Tuning a nanobody against human SUSD2

The starting design was a nanobody modelled against part of human Sushi domain-containing protein 2 (SUSD2). It sat with all three of its binding loops, the CDRs, on a patch of strands and adjoining loops.

The target sequence: RLASAFGDPHFVTFDGTNFTFNGRGEYVLLEAALTDLRVQARAQPGTMSNGTETRGTGLTAVAVQEGNSDVVEVRLANRTGGLEVLLNQEVLSFTEQSWMDLKGMFLSVAAGDRVSIMLASGAGLEVSVQGPFLSVSVLLPEKFLTHTHGLLGTLNNDPTDDFTLHSGRVLPPGTSPQELFLFGANWTVHNASSL

The starting nanobody: EVQLVESGGGLVQPGGSLRLSCAASGFTFSSYAMSWVRQAPGKGLEWIGRIYSGGSTSYNPSLKSLVTISRDNSKNTLYLQMNSLRAEDTATYYCAKTRWTFTSGTLEYTFDYWGQGTTVTVSS

Predicted starting complex, target first:
């Protein structure tokens, strides 16, 4: 099942719910206890070529870890306009290779503007450049059914509970933009949980 | 042609230390996970550990306190540091190119190429 985040930033949940959350900070896209999978993203204003900020926010970095895997962060490269990959907080070079066997994952880079990650669970992550921001896609195999939460929603074939807060409380369908902002802010990553 | 050449074996006293090397060629060393495996005389193969492309490691829990695996991707060389050696560590030590496959929803590691081995003898 596929979920995505792109643009300013616009989210499509695993169950097909669409929403926009124009937050600034670091957020949980996905947590799945089944495999201890964590996907987090940074949302911020983009930087235009003249050094000024974009009017809205979008994703500028995404990080993933599953269980005791290596930690991979993919972010916009400040100087080249493409993507930069960090492995356990150290920048990687792809001058001699386009893929790597990492602990708990397989990492592949295409043309400096697309990064693909396959996790040991079979979960997949694809990151590409979209204007001043990232486009992120997450693919989950069927075994994750009923095991997900975060901004990409619950994977249970029921979009009505995709706006589930940390507490377990569910915001109803037709939630106002102000209430959607509370949902997004509820999934803020704090320093102790940051990848 | 893939080649893996181990070196650094020899005679060492109990309690001693030894560092083994494995020179690799014929493939993009920096992309692959690599493993150390040993075989004591008359015994089966025992996996020691694996080092991944980025330097993270996984170890056989029974050996974790005795060994450290490292790599130097600029020299295409894999290392095994062994400390506090005992007679039971007498074995032929092999480096192996690790291959991962995703089978039945699970990541599995197998070995597709092996070196000739280097013999370590721990004896008074």
């Amino acid at each position: 099942r596929l979920a995505s985040a792109f643009g300013d930033p616009h989210f499509v949940t695993f169950d097909g719910t669409n929403f926009t959350f124009n937050g600034r900070g670091e957020y949980v896209l996905l947590e799945a206890a089944l495999t201890d999978l964590r996907v987090q993203a940074r949302a911020q204003p983009g930087t235009m070529s003249n050094g000024t900020e974009t009017r809205g926010t979008g994703l500028t970095a995404v990080a993933v870890q599953e269980g005791n895997s290596d930690v991979v962060e993919v972010r916009l490269a400040n100087r080249t306009g493409g993507l930069e990959v960090l492995l356990n907080q150290e920048v990687l070079s792809f001058t001699e290779q386009s893929w790597m066997d990492l602990k708990g994952m397989f990492l592949s880079v295409a043309a400096g503007d697309r990064v693909s990650i396959m996790l040991a669970s079979g979960a997949g992550l694809e990151v590409s450049v979209q204007g001043p921001f990232l486009s992120v896609s997450v693919l989950l195999p069927e075994k994750f059914l009923t095991h997900t939460h975060g901004l990409l929603g619950t994977l249970n074939n029921d979009p009505t509970d995709d706006f589930t807060l940390h507490s377990g409380r569910v915001l109803p369908p037709g939630t106002s933009p102000q209430e959607l902002f509370l949902f997004g802010a509820n999934w803020t990553v704090h320093n102790a949980s940051s990848l | 042609e893939v080649q893996l050449v181990e070196s650094g074996g020899g005679l060492v006293q109990p309690g001693g230390s030894l560092r083994l090397s494995c020179a690799a060629s014929g493939f993009t060393f920096s992309s692959y996970a690599m493993s150390w495996v040993r075989q004591a005389p008359g015994k089966g193969l025992e996996w020691i550990g694996r080092i991944y492309s980025g330097g993270s490691t996984s170890y056989n829990p029974s050996l974790k306190s005795l060994v450290t695996i490292s790599r130097d991707n600029s020299k295409n060389t894999l290392y095994l540091q062994m400390n506090s050696l005992r007679a039971e560590d007498t074995a032929t030590y092999y480096c192996a190119k690790t291959r991962w496959t995703f089978t039945s929803g699970t990541l599995e590691y197998t070995f597709d190429y092996w070196g000739q081995g280097t013999t370590v003898t721990v004896s008074s």

Numbering runs sequentially along each chain, without an antibody scheme. In the nanobody's CDR1, S30 hydrogen-bonded to target Q97, S31 to the backbone of target W99 and D101, and Y32 rested on W99. In CDR2, Y52 lay against target L102 and K103, S53 paired backbones with target D101, and S56 hydrogen-bonded to target D70. In CDR3, W100 met target D101 and F106, F102 covered target M118, S121 and G122, and L107 leaned on target A120.

All structures and outcomes here were computed, and none was confirmed by experiment. Each step was compared with the best design so far, called the reference, and every mutation was in the nanobody.

Step 1 combined S58->Y with T98->G, and the calculation strongly disfavored it. S58 had only grazed target K103, and T98 had no stable contact. The mutant could not be placed reliably on the target. A bulky ring may fit poorly at position 58, but the mutations were not tested separately.

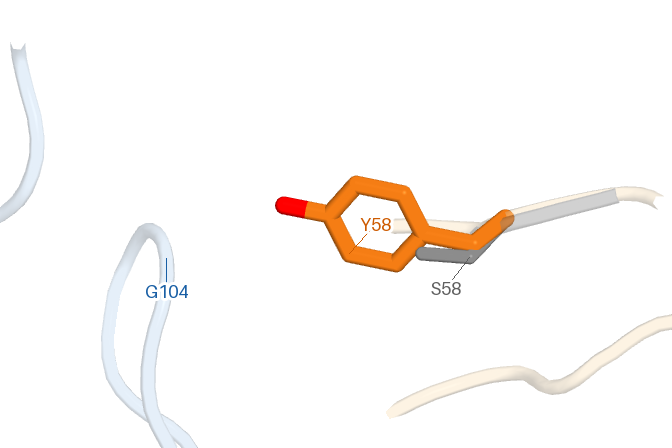
S58->Y near target G104, with the old binder laid onto the new pose, the old side chain in gray, the new one in orange and the target in blue. Here and below, any dashes link polar atoms that lie close in one sampled model; some don't hold up in repeat predictions, and the text doesn't count them.

Step 2 paired Y32->W with T98->G, giving what was expected to be a weaker binder. The tryptophan rested on target W99 as the tyrosine had, and G98 stayed out of contact. Elsewhere, binder F102 lost its contact with target G122. The larger ring found no new partner and may have nudged the loops, so the starting design remained the reference.

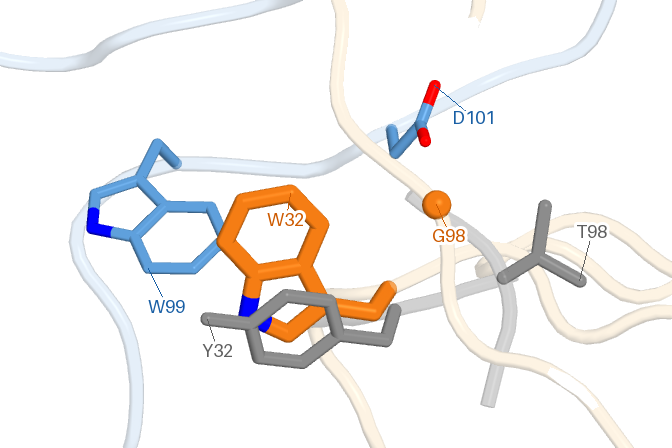
Y32->W and T98->G with target W99 and D101.

Step 3 tried T98->G with F102->Y and was favored by the calculation. G98 now brushed target D101, while Y102 kept the old ring's contact with target M118 but gave up S121 and G122. Binder W100 gained hydrogen bonds to the backbone of target L102 and M105 and settled against target G104. Glycine's flexibility at the base of CDR3 may have let the loop reseat, although the same glycine brought no such contacts in step 2. Both mutations entered the reference.

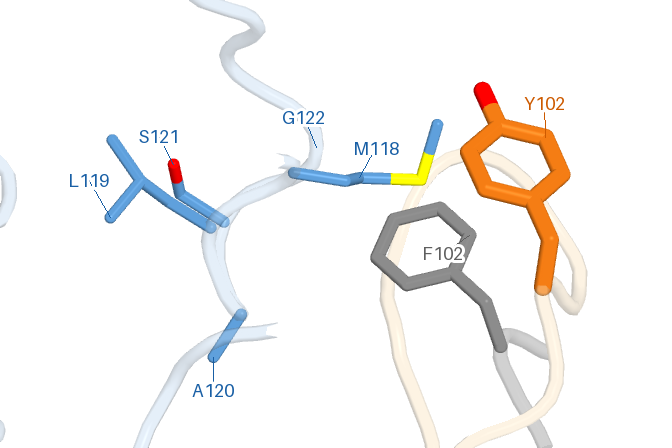
F102->Y beside target residues M118 through G122.

In step 4, R50->V and Y102->F produced a design expected to bind more weakly, and it was dropped. Neither arginine nor valine at position 50 engaged the target steadily, and either ring at 102 lay on target M118. The contacts did not explain the loss.

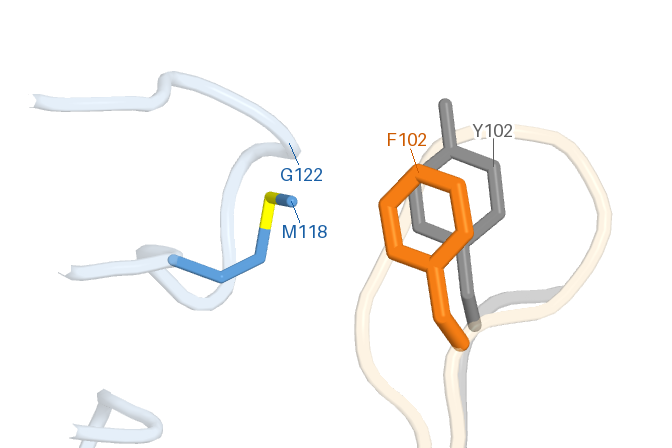
Y102->F with target M118 and G122.

Step 5, Y102->F with T106->Y, was slightly disfavored. Position 102 again held on to target M118. T106 had fitted against target S121, whereas the tyrosine only skimmed target A120, S121, G122 and K143. Trading a snug contact for glancing ones may have cost a little, and the reference stood.

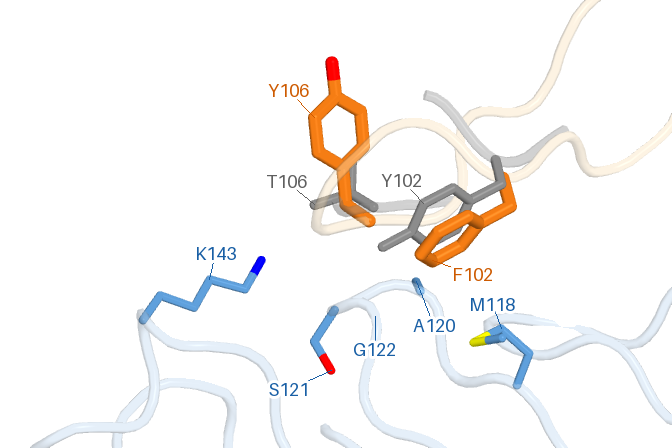
T106->Y and Y102->F with target M118, A120, S121, G122 and K143.

Step 6 brought together S56->N, S58->N and Y102->F. The result was expected to be a much weaker binder and was discarded. In the reference, S56 hydrogen-bonded to target D70 and lay against target K103, S58 grazed that lysine, and Y102 touched target M118. The mutant had no trustworthy pose. Asparagine is polar like serine but longer, so it may have spoiled the close fit at position 56.

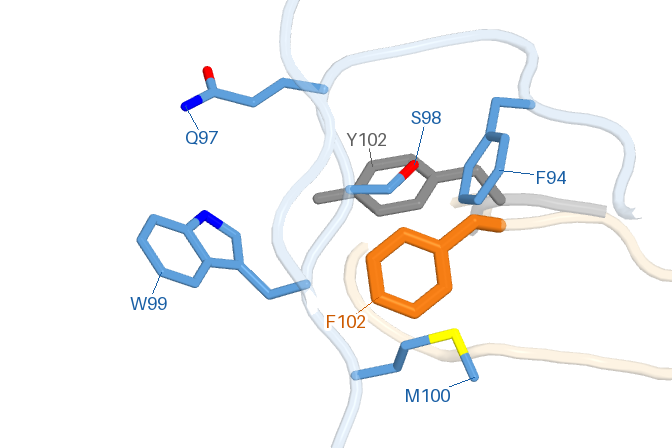
Y102->F, with the old binder laid onto the new pose, near target F94 and Q97 through M100.

Step 7 made the mutations A33->V, G54->H, W100->M and L107->M, which the calculation heavily disfavored. No dependable binding mode emerged, and none was kept. A33 had lightly touched target D101, and G54 target L87, M100 and L102, so larger residues may have crowded those spots. Methionine also lacks the ring NH that let W100 donate a hydrogen bond to the target backbone. L107 had nestled among target M105, M118, L119 and A120, pairing backbones with A120. Any of these changes could have contributed.

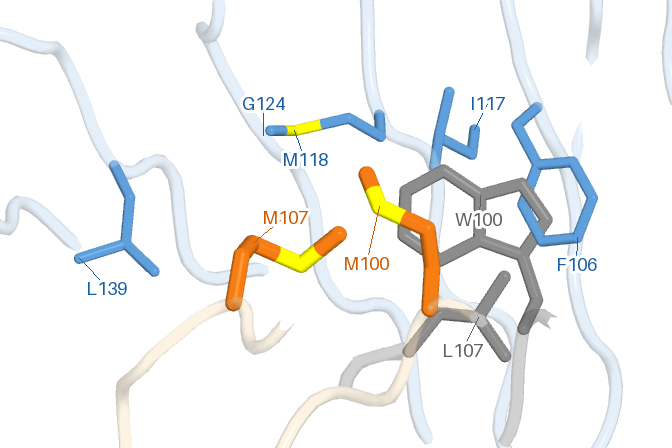
L107->M and W100->M, with the old binder laid onto the new pose, near target F106, I117, M118, G124 and L139.

Step 8 introduced T28->K, S30->R, Y102->F, S104->G and G105->N, and was expected to give a slightly stronger binder. Where S30 had hydrogen-bonded to target Q97, the arginine lay along Q97 and formed a salt bridge with target E96. Position 28, previously out of contact, now just reached E96 too. F102 stayed on target M118, binder position 104 remained free, and N105 added target P141 to its faint contacts with S121 and G122. Positive charge beside an acidic loop residue was a plausible source of the gain, though not an isolated one. The whole set was carried forward.

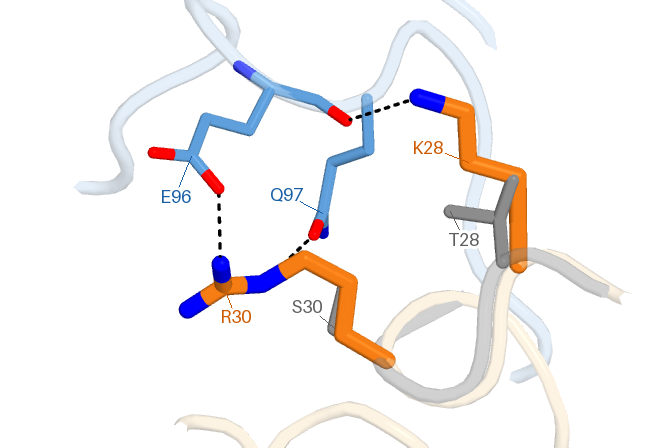
S30->R and T28->K with target E96 and Q97.

With S35->T, G104->S and N105->G, step 9 was neither favored nor disfavored, and the reference stayed. Binder positions 35 and 104 made no lasting contact before or after. Glycine at 105 skimmed target S121, G122 and P141 just as asparagine had, suggesting that these side chains mattered little.

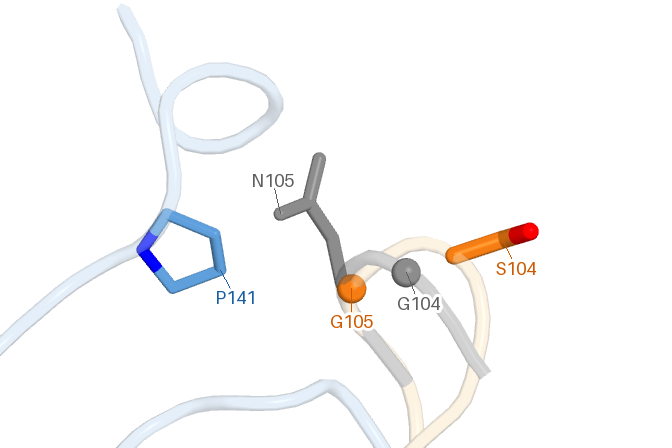
N105->G and G104->S with target P141.

Step 10 tested S58->D, W100->Y and G104->S, and was expected to bind about as well as the reference. D58 turned a light touch on target K103 into close packing and a salt bridge. Y100 kept the contact with target D101 and the hydrogen bond to the backbone of target L102, shifted a backbone bond from target M105 to G104, and lay against target M105 and F106. Binder S104 stayed clear. Elsewhere, binder A33 and S53 gained contacts with target D101, and binder L107 with target F106. The richer contacts did not explain the flat result, and the mutations were left behind.

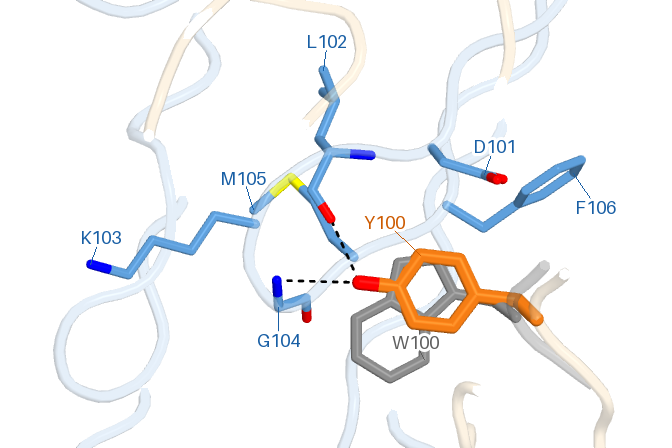
W100->Y against target residues D101 through F106.

The mutations of step 11 were W100->Y, T101->R, F102->W and G104->S, and the calculation was indifferent to them. Y100 made the same contacts as in step 10, and the gains at binder A33, S53 and L107 recurred. W102 extended from target M118 to G122, while binder positions 101 and 104 stayed off the target. Again, added contacts brought no predicted advantage, and the reference was unchanged.

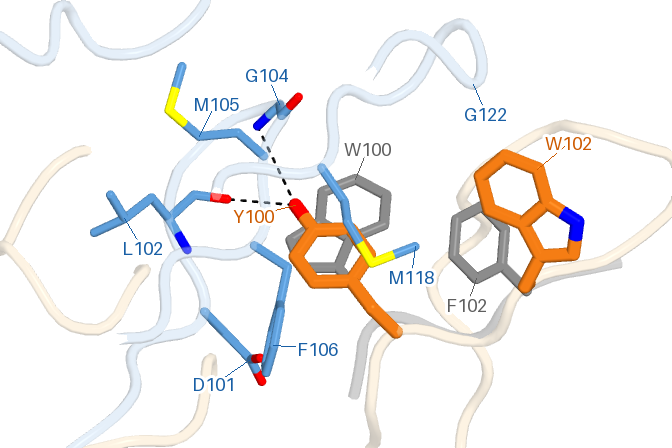
W100->Y and F102->W with target D101, L102, G104, M105, F106, M118 and G122.

Step 12 combined W100->Y, T101->V, T103->V and N105->G, and was slightly favored. Replacing tryptophan with tyrosine again placed a ring against target D101, M105 and F106, with hydrogen bonds to the backbone of target L102 and G104. The backbone of binder A33 bonded to target D101, binder S53 closed against that aspartate, and binder F102 reached target G122. G105 still brushed target S121 and G122 but no longer P141. Like the threonines before them, neither valine held a target contact, so any effect was presumably through the loop's shape. Since tyrosine had brought no gain in other combinations, it could not take sole credit. This design became the reference.

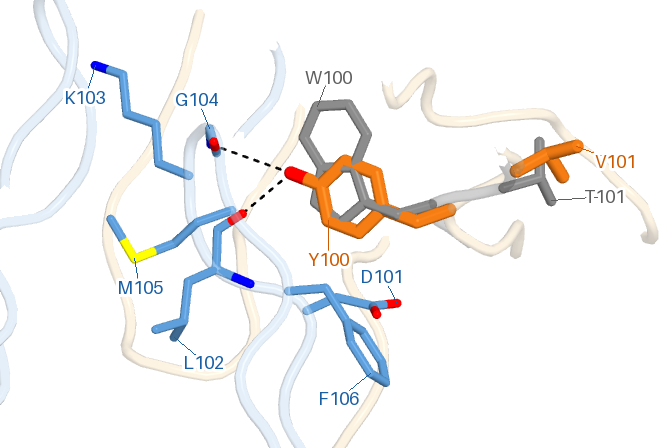
W100->Y and T101->V with target residues D101 through F106.

In step 13, F102->W and G104->S left the expected binding about the same and were not adopted. Tryptophan covered target M118 and G122 as phenylalanine had, binder position 104 stayed free, and binder L107 lost touch with target M105. The larger ring appeared to offer nothing extra.

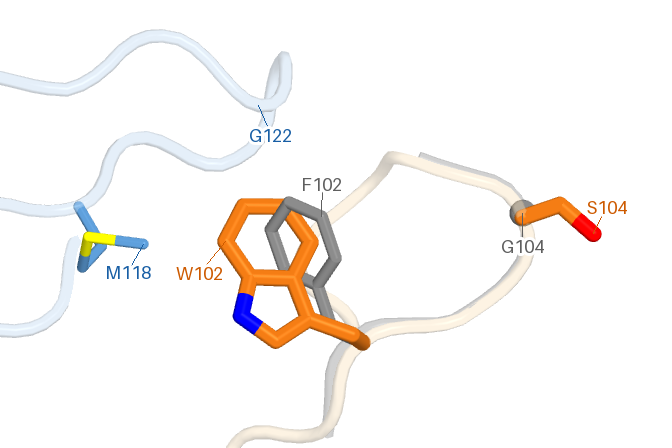
F102->W and G104->S with target M118 and G122.

Step 14 made Y32->N and F102->N, and the calculation showed no real preference, so the reference held. N32 still rested on target W99, but N102 let go of target M118 and G122. Binder A33 gained packing against target D101, while binder S53 lost its packing there and Y109 its hydrogen bond. Binder R30 also lost packing against target E96. The contacts did not explain why these losses were tolerated, but neither ring appeared essential in this setting.

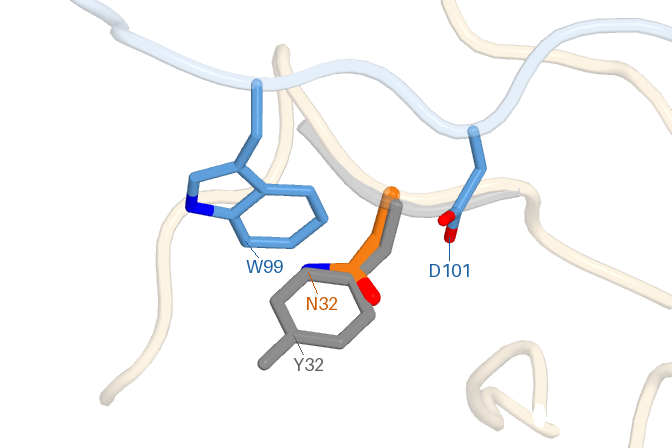
Y32->N with target W99 and D101.

The best design overall came from step 12 and was expected to be a much stronger binder than the start, with a confidently predicted interface. It carried T28->K, S30->R, T98->G, W100->Y, T101->V, T103->V and S104->G.

Its sequence: EVQLVESGGGLVQPGGSLRLSCAASGFKFRSYAMSWVRQAPGKGLEWIGRIYSGGSTSYNPSLKSLVTISRDNSKNTLYLQMNSLRAEDTATYYCAKGRYVFVGGTLEYTFDYWGQGTTVTVSS

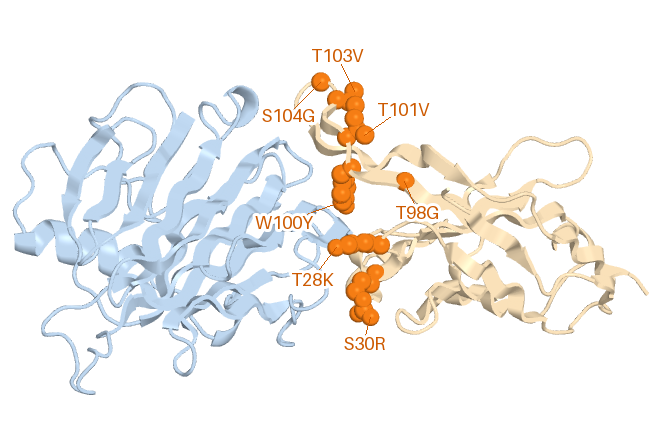
The final complex, with the target in pale blue, the binder in pale orange and side chains that differ from the start as orange spheres.

On this target, the predictions favored a binder that gripped the stretch from W99 to F106, largely through its backbone and around D101. On the nanobody, that meant small residues at 31, 33 and 53, tyrosines at 52 and 109, and an aromatic hydrogen-bond donor at 100, where tryptophan and tyrosine both served. The favored designs also had glycine at 98, arginine at 30 facing target E96, serine at 56 facing target D70, and leucine at 107 on the hydrophobic patch around target M118 and A120. Binder positions 102, 104 and 105 were forgiving.

The changes to avoid, all seen only in combinations, were tryptophan at 32, valine at 50, asparagines at 56 and 58, tyrosine at 58 and, more mildly, tyrosine at 106. Added bulk at 33 and 54 together with methionines at 100 and 107 was also strongly disfavored by the calculation.